Redesigning an antibody Fv against Azovibrio restrictus acylphosphatase

The target is acylphosphatase from Azovibrio restrictus: MKSETMHLLISGLVQGVGYRASLQREATARHIEGWVRNLASGQVEALVCGTPFAIDSLLDWARQGPPGARVDEIGCEPSSASVPPGYGFQVHPSP

The starting Fv, with heavy (HC) and light (LC) chains each numbered sequentially: VH: QVQLTESGPGLVAPSQSLSITCTVSGFSMDIPLTHWVRQPPGKGLEWLVVIGDGGIPTYNSALKSRLSISKDNSKSQVFLKMNSLQTDDTAMYYCARGFSMLYWGQGTTLTVSS VL: DIELTQSPATLSVTPGDSVSLSCRASQSIRLEVHWYQQKSHESPRLLIKYWNSRLSGIPSRFSGSGSGTDFTLSINSVETEDFGMYFCQQSLKIKDTFGGGTKLEIK

Computed backbone of the complex, before any changes:
Amino acid sequence: MKSETMHLLISGLVQGVGYRASLQREATARHIEGWVRNLASGQVEALVCGTPFAIDSLLDWARQGPPGARVDEIGCEPSSASVPPGYGFQVHPSP
Amino acid sequence: QVQLTESGPGLVAPSQSLSITCTVSGFSMDIPLTHWVRQPPGKGLEWLVVIGDGGIPTYNSALKSRLSISKDNSKSQVFLKMNSLQTDDTAMYYCARGFSMLYWGQGTTLTVSS
Amino acid sequence: DIELTQSPATLSVTPGDSVSLSCRASQSIRLEVHWYQQKSHESPRLLIKYWNSRLSGIPSRFSGSGSGTDFTLSINSVETEDFGMYFCQQSLKIKDTFGGGTKLEIK
């Protein structure tokens, strides 16, 4: 199956609730590579690379997030960015 | 392969309550989001509610006071309840799964009539 | 909540015609629009996700375009199996919404 890359921008009460660690765990379980980070705006930003099915499954989880999160919006756009093969799924520092 | 099956009462009198069940099978990696969507005869689709594994639902604002959703993960079932039924609640009721609603059941018809 | 307005409500065509179905959002939904086909007495079927991504097995005569508030589903050379209802849906806001639908029918 061919991989695709999506850029995510997640809004709501999504920082300080374990969202990044949970997303890392869920992405890793689905063999999705990429990264996640907090933004100063209060949003969570991610780059996700995997099969269309795996990404759809991850987005299914991401709409709810971990306990304590309130997800209001998920922006999801195709991206030409990439990570090296074998990168795994990493939590990145805030910009 | 993912399969969804709705089951419900078929015919209900006005002012009574609807209770319908969505049974999910066949998915090796659990997809937590389940939606309910309805379609009155000859009309469009109306999204009702979504619930995930955390059990915290998000409801259509216009219908929130009449809707209740719950789940039993051990039976892979999601339950929709709607109170105070009126004739304009007559519709096909679907469950659907996935962020982009890739998986749909066949639907169950509810007729609200005296 | 985001409203989606689909036009036209009905589109009567002959097989072989090419058509465009419009979906307009009440506020920007960026690229977060999805298109469904529903044939008579069937459940909706996802055709296109994220404005222009066709699902596996969907014929190439179906394509999506647009951004922001204005989106189009195009069908090049309509075939007899294409008649039915078409719905757009937004996923930017967690409270999903559907457009009212466009009926594609034989002339």

All structures and binding effects described here are computed predictions, not measurements.

The first step, LC Ile94→Ser in CDR-L3, is expected to hurt binding. Isoleucine lies against the target's Arg63, Val71, Asp72 and Ile74, and its backbone hydrogen-bonds to Arg63 and Asp72. With serine, the Fv has no reliable placement, perhaps because this design needs the larger nonpolar side chain to seat the loop. The substitution is dropped.

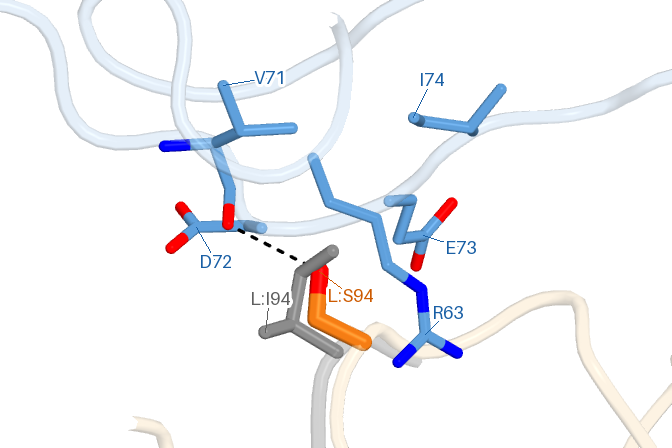
LC Ile94→Ser beside target Arg63 and Val71 through Ile74, with the old side chain gray, the new one orange and target residues blue. Here and below, any dashes link polar atoms that lie close in one sampled model; only those that persist from model to model count as bonds in the text.

Next, HC Ile31→Asp, Gly54→Glu and Phe99→Ile together are predicted to impair binding severely. Ile31 only grazes the target's Ser57 and Asp60, and Gly54 its Gln64, whereas Phe99 in CDR-H3 rests on Leu59, Arg63 and Ile74. The variant's pose is uncertain. Losing the ring or bringing an acid near Asp60 could be responsible, but the effects cannot be separated, and none of the three is kept.

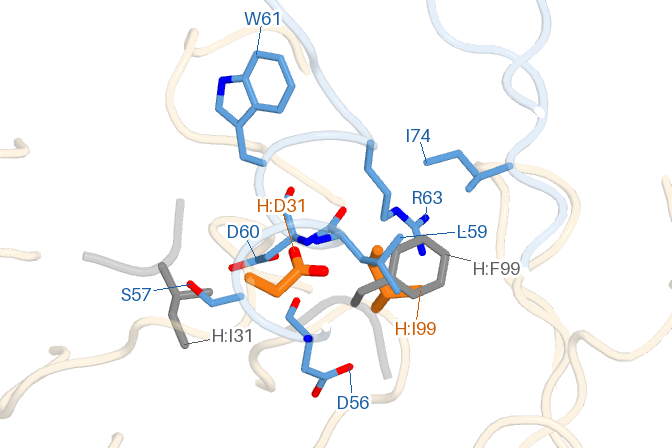
HC Phe99→Ile and Ile31→Asp, laid onto the earlier pose, near target Asp56, Ser57, Leu59, Asp60, Arg63 and Ile74.

The combination of HC Leu33→Ile, Gly52→Leu and Ile56→Asp underperforms badly in silico. Leu33 in CDR-H1 contacts the target's Asp60 and Arg63, with a backbone hydrogen bond to Asp60, while the two CDR-H2 residues just reach Gln64. No dependable complex emerges to show which substitution is at fault, so the starting Fv stays.

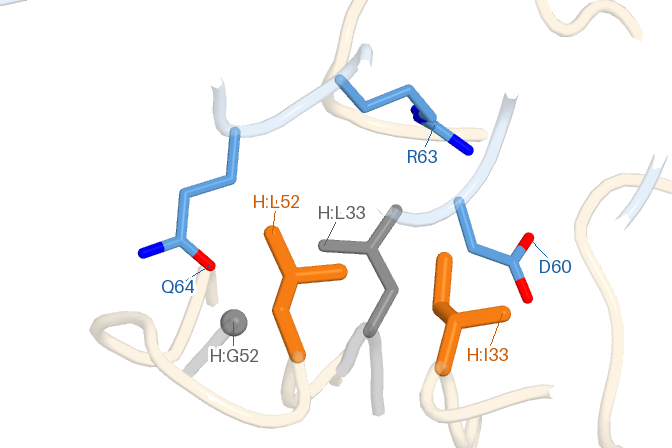
HC Leu33→Ile and Gly52→Leu beside target Asp60, Arg63 and Gln64.

HC Leu33→Gln and Gly54→Asp, made with LC Glu32→Asn, are predicted to improve binding. Gln33 stays against the target's Asp60 and Arg63, though without the backbone hydrogen bond, and Asp54 makes fuller contact with Gln64 than glycine does. In CDR-L1, Asn32 keeps the contact with target Gly75 and the hydrogen bond to the Cys76 backbone, while LC Arg30 settles onto target Leu9. A neutral amide may suit a strand carrying Glu73 and Glu77 better than an acid, but the credit belongs to the set. All three carry forward into the best design so far.

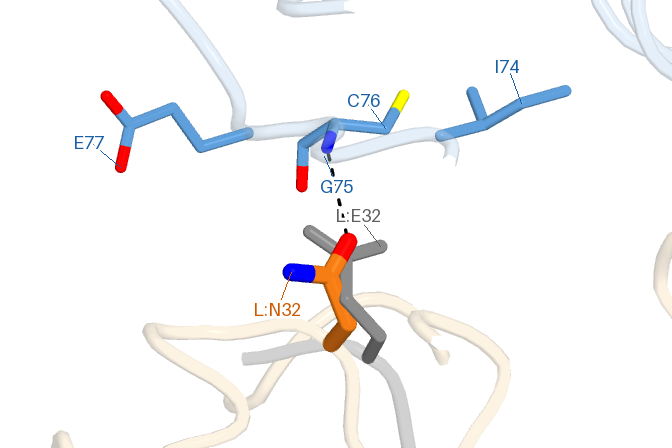
LC Glu32→Asn against target Ile74, Gly75, Cys76 and Glu77.

With HC Gly98→Ala in CDR-H3, predicted binding is essentially unchanged. A glancing contact with the target's Asp56 becomes one with Asp60. HC Pro32 also meets Asp60, while LC Arg30 leaves Leu9. The added methyl seems tolerated but has little to grip, and glycine is retained.

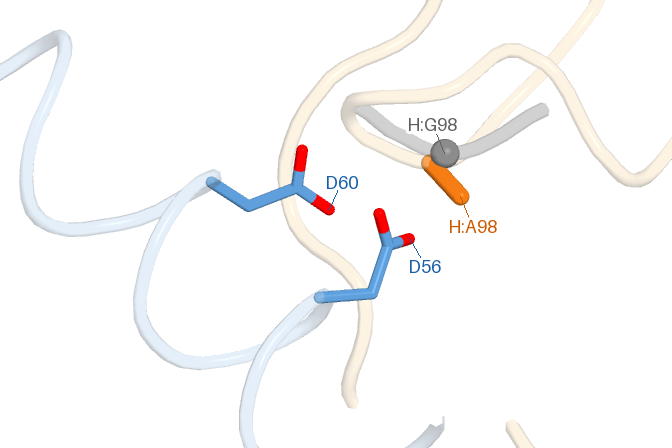
HC Gly98→Ala near target Asp56 and Asp60.

LC Arg30→Ile is expected to hurt considerably. This CDR-L1 arginine lies on the target's Leu9 and forms a salt bridge with Glu77. Isoleucine, shorter and uncharged, only brushes Gly75 and Glu77. LC Asn32 gains a hydrogen bond to the target's Ile74 backbone, but that apparently cannot replace a long cation beside an acidic strand. Arginine stays.

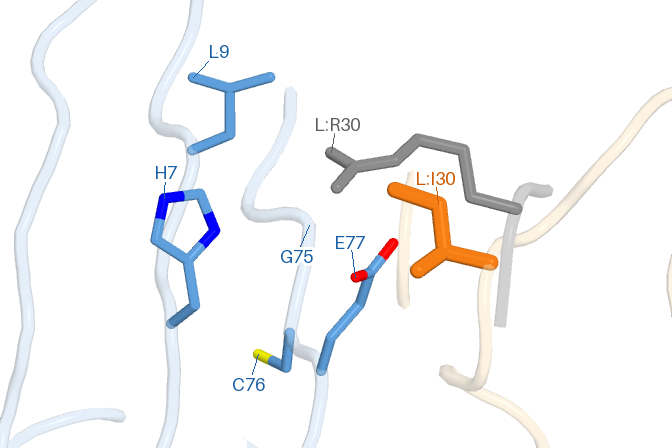
LC Arg30→Ile beside target Leu9, Gly75, Cys76 and Glu77.

In CDR-L2, LC Tyr50→Glu is predicted to impair binding sharply. Glutamate touches the same target residues as tyrosine, Met6, Cys76 and Pro78, but it puts a charge on a nonpolar patch that probably prefers a broad ring. New contacts from HC Tyr103 to target Phe53 and from the LC Ser91 backbone to Arg63 do not compensate, and LC Arg30 loses Leu9. The substitution is discarded.

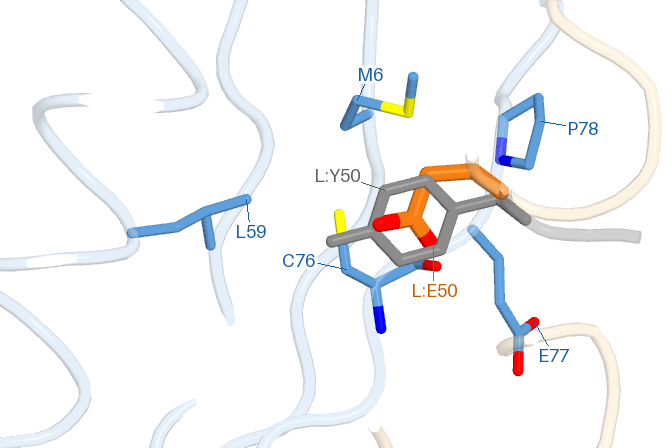
LC Tyr50→Glu against target Met6, Cys76 and Pro78.

LC Ile94→Ser, now made in the best design so far, performs about the same as its parent in silico. Isoleucine's contacts with the target's Arg63, Val71 and Asp72 give way to a hydrogen bond to the Val71 backbone. The backbones of LC Ser91 and Lys93 pick up Arg63, and HC Met29 reaches target Phe53. These alternatives may explain why a substitution that is costly in the starting Fv is neutral here. Isoleucine is kept.

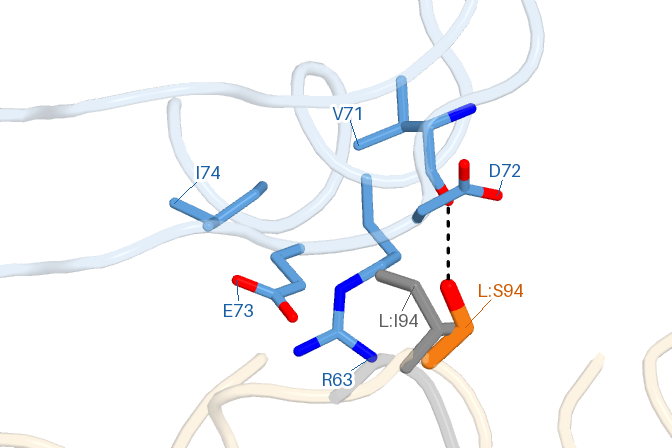
LC Ile94→Ser beside target Arg63, Val71, Asp72, Glu73 and Ile74.

LC Ser91→Asn in CDR-L3 is expected to help greatly. Serine has only slight contact with the target's Ile74. Asn91 hydrogen-bonds through its backbone to Arg63, and LC Asn32 adds a bond to the Ile74 backbone. Similar bonds appear separately in earlier variants without a net gain, so they are an incomplete explanation. Asparagine may shape the loops to hold both at once. It joins the best design so far.

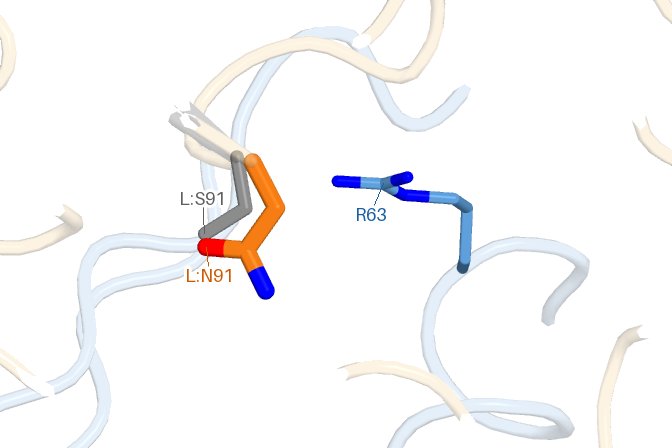
LC Ser91→Asn beside target Arg63.

Together, HC Ser100→Arg, LC Ser53→Gln and LC Ile94→Val underperform by a wide margin in silico. Arg100 forms a salt bridge with the target's Asp56, but serine's two hydrogen bonds to it disappear, as does one from the HC Phe99 backbone. Gln53 leans more fully on target Pro78, position 94 trades Arg63 for Asp72, and HC Gln33 gains a bond to the Asp60 backbone. Arginine may be too bulky for CDR-H3 to hug the helix, though any of the three could contribute. None is adopted.

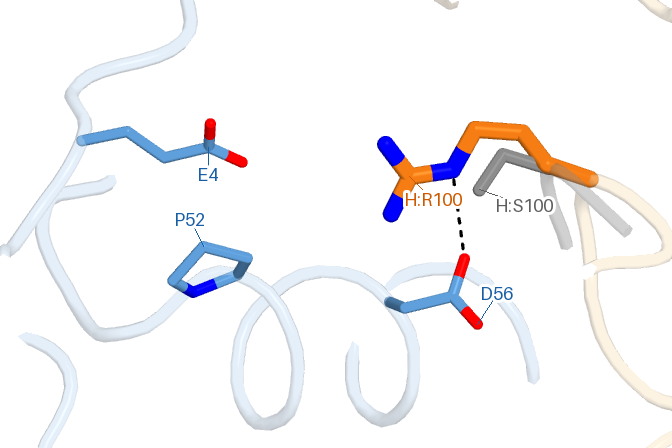
HC Ser100→Arg near target Glu4, Pro52 and Asp56.

For LC Leu92→Glu, the prediction is a steep loss of binding. This CDR-L3 leucine rests on the target's Glu73 and pairs backbone to backbone with Ile74. The variant cannot be placed with confidence, plausibly because repulsion between the two glutamates disrupts that pairing. Leucine remains.

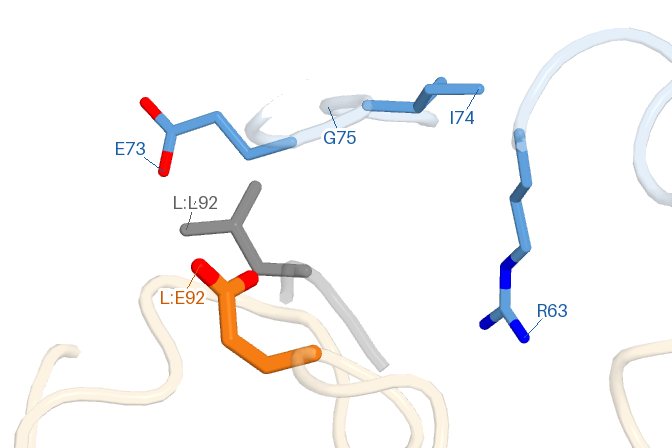
LC Leu92→Glu beside target Arg63, Glu73, Ile74 and Gly75.

LC Tyr50→Met is expected to hurt substantially. Of tyrosine's three target partners, methionine keeps Cys76 and loses Met6 and Pro78. The backbones of HC Phe99 and Ser100 also let go of Asp56, although HC Pro32 gains contact with Asp60. Taken with the glutamate result, this suggests that the patch needs the ring's breadth as well as nonpolar character. Tyrosine is retained.

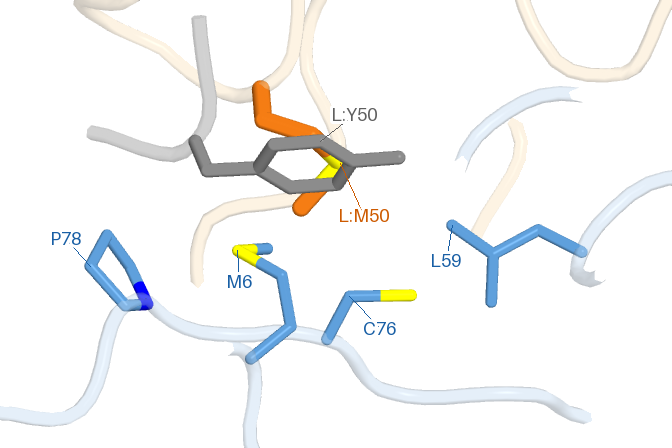
LC Tyr50→Met against target Met6, Cys76 and Pro78.

On its own, HC Gly52→Leu outperforms the best design so far in silico. Where glycine scarcely reaches the target's Gln64, leucine lies against both Arg63 and Gln64, probably filling a gap beside their long side chains. The backbones of HC Asp53 and Asp54 now hydrogen-bond to Gln64, and HC Phe99 gains Cys76 while giving up its bond to Asp56. The earlier setback involving this leucine may therefore reflect its companion substitutions or the different background. Leu52 carries forward.

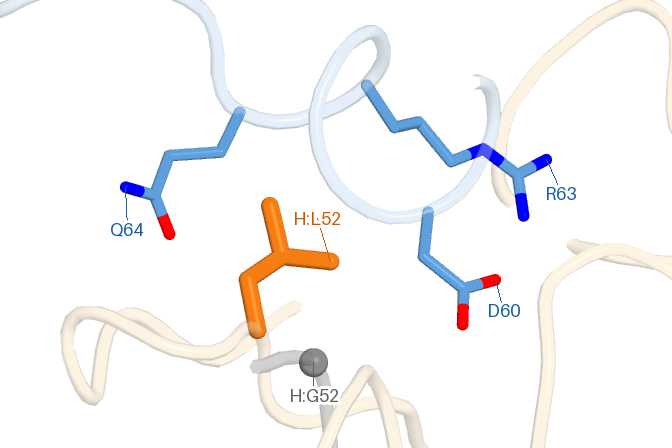
HC Gly52→Leu beside target Asp60, Arg63 and Gln64.

LC Arg30→Phe is predicted to impair binding markedly. Arginine now only skims the target's Leu9, Gly75 and Glu77, while phenylalanine sits firmly on all three and LC Leu31 and Asn32 add contacts. Elsewhere, however, LC Lys49 loses its salt bridge to target Glu4, HC Phe99 leaves Cys76, and HC Ser100 loses its backbone bond to Asp56. Both nonpolar replacements at position 30 remove a positive charge, which may matter near this acidic surface even without a direct salt bridge. Arginine stays.

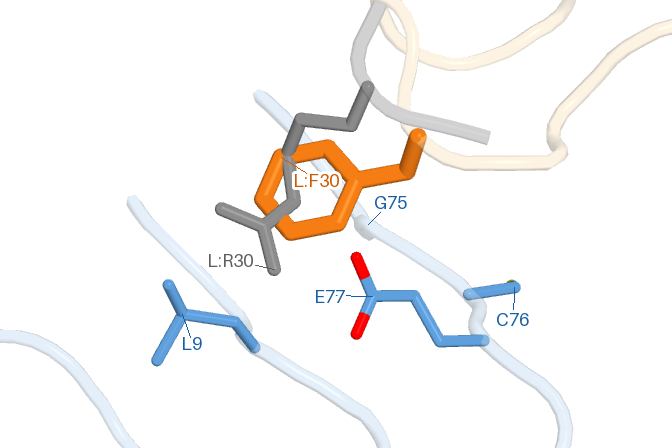
LC Arg30→Phe against target Leu9, Gly75, Cys76 and Glu77.

HC Phe99→Lys underperforms heavily in silico. The phenylalanine spans helix and strand, contacting the target's Leu59, Asp60, Arg63, Ile74 and Cys76, with a backbone hydrogen bond to Asp60. With lysine there is no trustworthy pose. A flexible cation beside Arg63 is probably a poor filler for this largely nonpolar site, and a need for the ring would also fit the earlier isoleucine variant. Phenylalanine is kept.

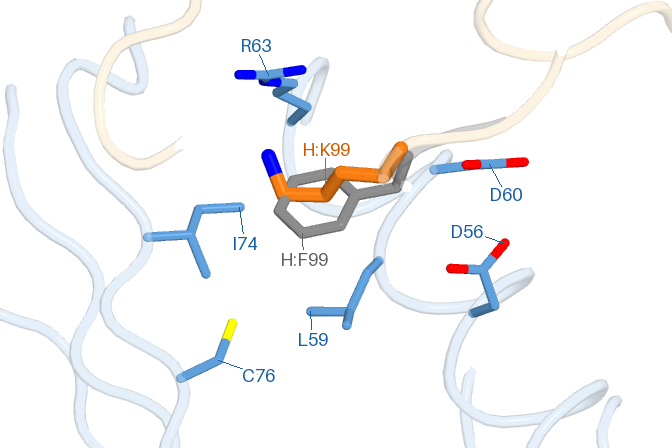
HC Phe99→Lys, laid onto the earlier pose, among target Asp56, Leu59, Asp60, Arg63, Ile74 and Cys76.

The best design overall carries HC Leu33→Gln, Gly52→Leu and Gly54→Asp with LC Glu32→Asn and Ser91→Asn. It has a confidently modelled interface and is predicted to bind far better than the starting Fv.

Its sequence is: VH: QVQLTESGPGLVAPSQSLSITCTVSGFSMDIPQTHWVRQPPGKGLEWLVVILDDGIPTYNSALKSRLSISKDNSKSQVFLKMNSLQTDDTAMYYCARGFSMLYWGQGTTLTVSS VL: DIELTQSPATLSVTPGDSVSLSCRASQSIRLNVHWYQQKSHESPRLLIKYWNSRLSGIPSRFSGSGSGTDFTLSINSVETEDFGMYFCQQNLKIKDTFGGGTKLEIK

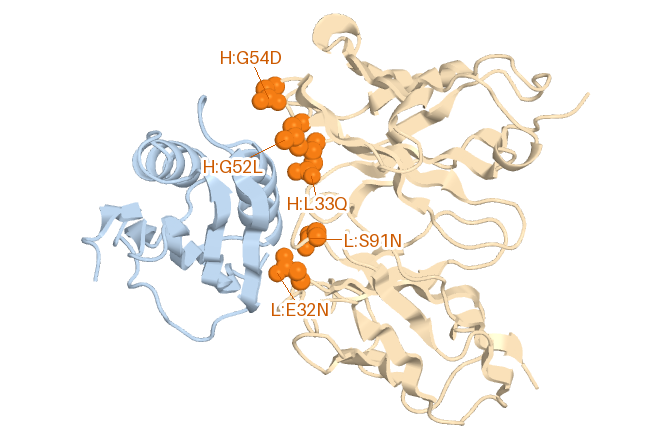
The final complex, with the target pale blue, the binder pale orange and side chains that differ from the start as orange spheres.

For this target, the predictions favor two aromatic anchors: HC Phe99 between the target's Leu59 and Ile74, and LC Tyr50 across Met6, Cys76 and Pro78. Along the target's helix, they favor surrounding Arg63 with a salt bridge from LC Asp96, hydrogen bonds from HC Gln33 and the LC Asn91 backbone, and nonpolar contact from HC Leu52 and LC Ile94, the last of which can tolerate serine in some backgrounds. The CDR-H2 backbone engages target Gln64, and the small, polar HC Ser100 appears to suit Asp56.

Along the target's strand, the preferred designs bond to the Ile74 and Cys76 backbone through LC Leu92 and Asn32. They answer nearby acids with cations, placing LC Lys93 at Glu73, Lys49 at Glu4 and Arg30 near Glu77. The predictions argue against replacing either aromatic anchor, putting an acid at LC 92, or trading LC Arg30 for a nonpolar residue, even one that makes more local contact.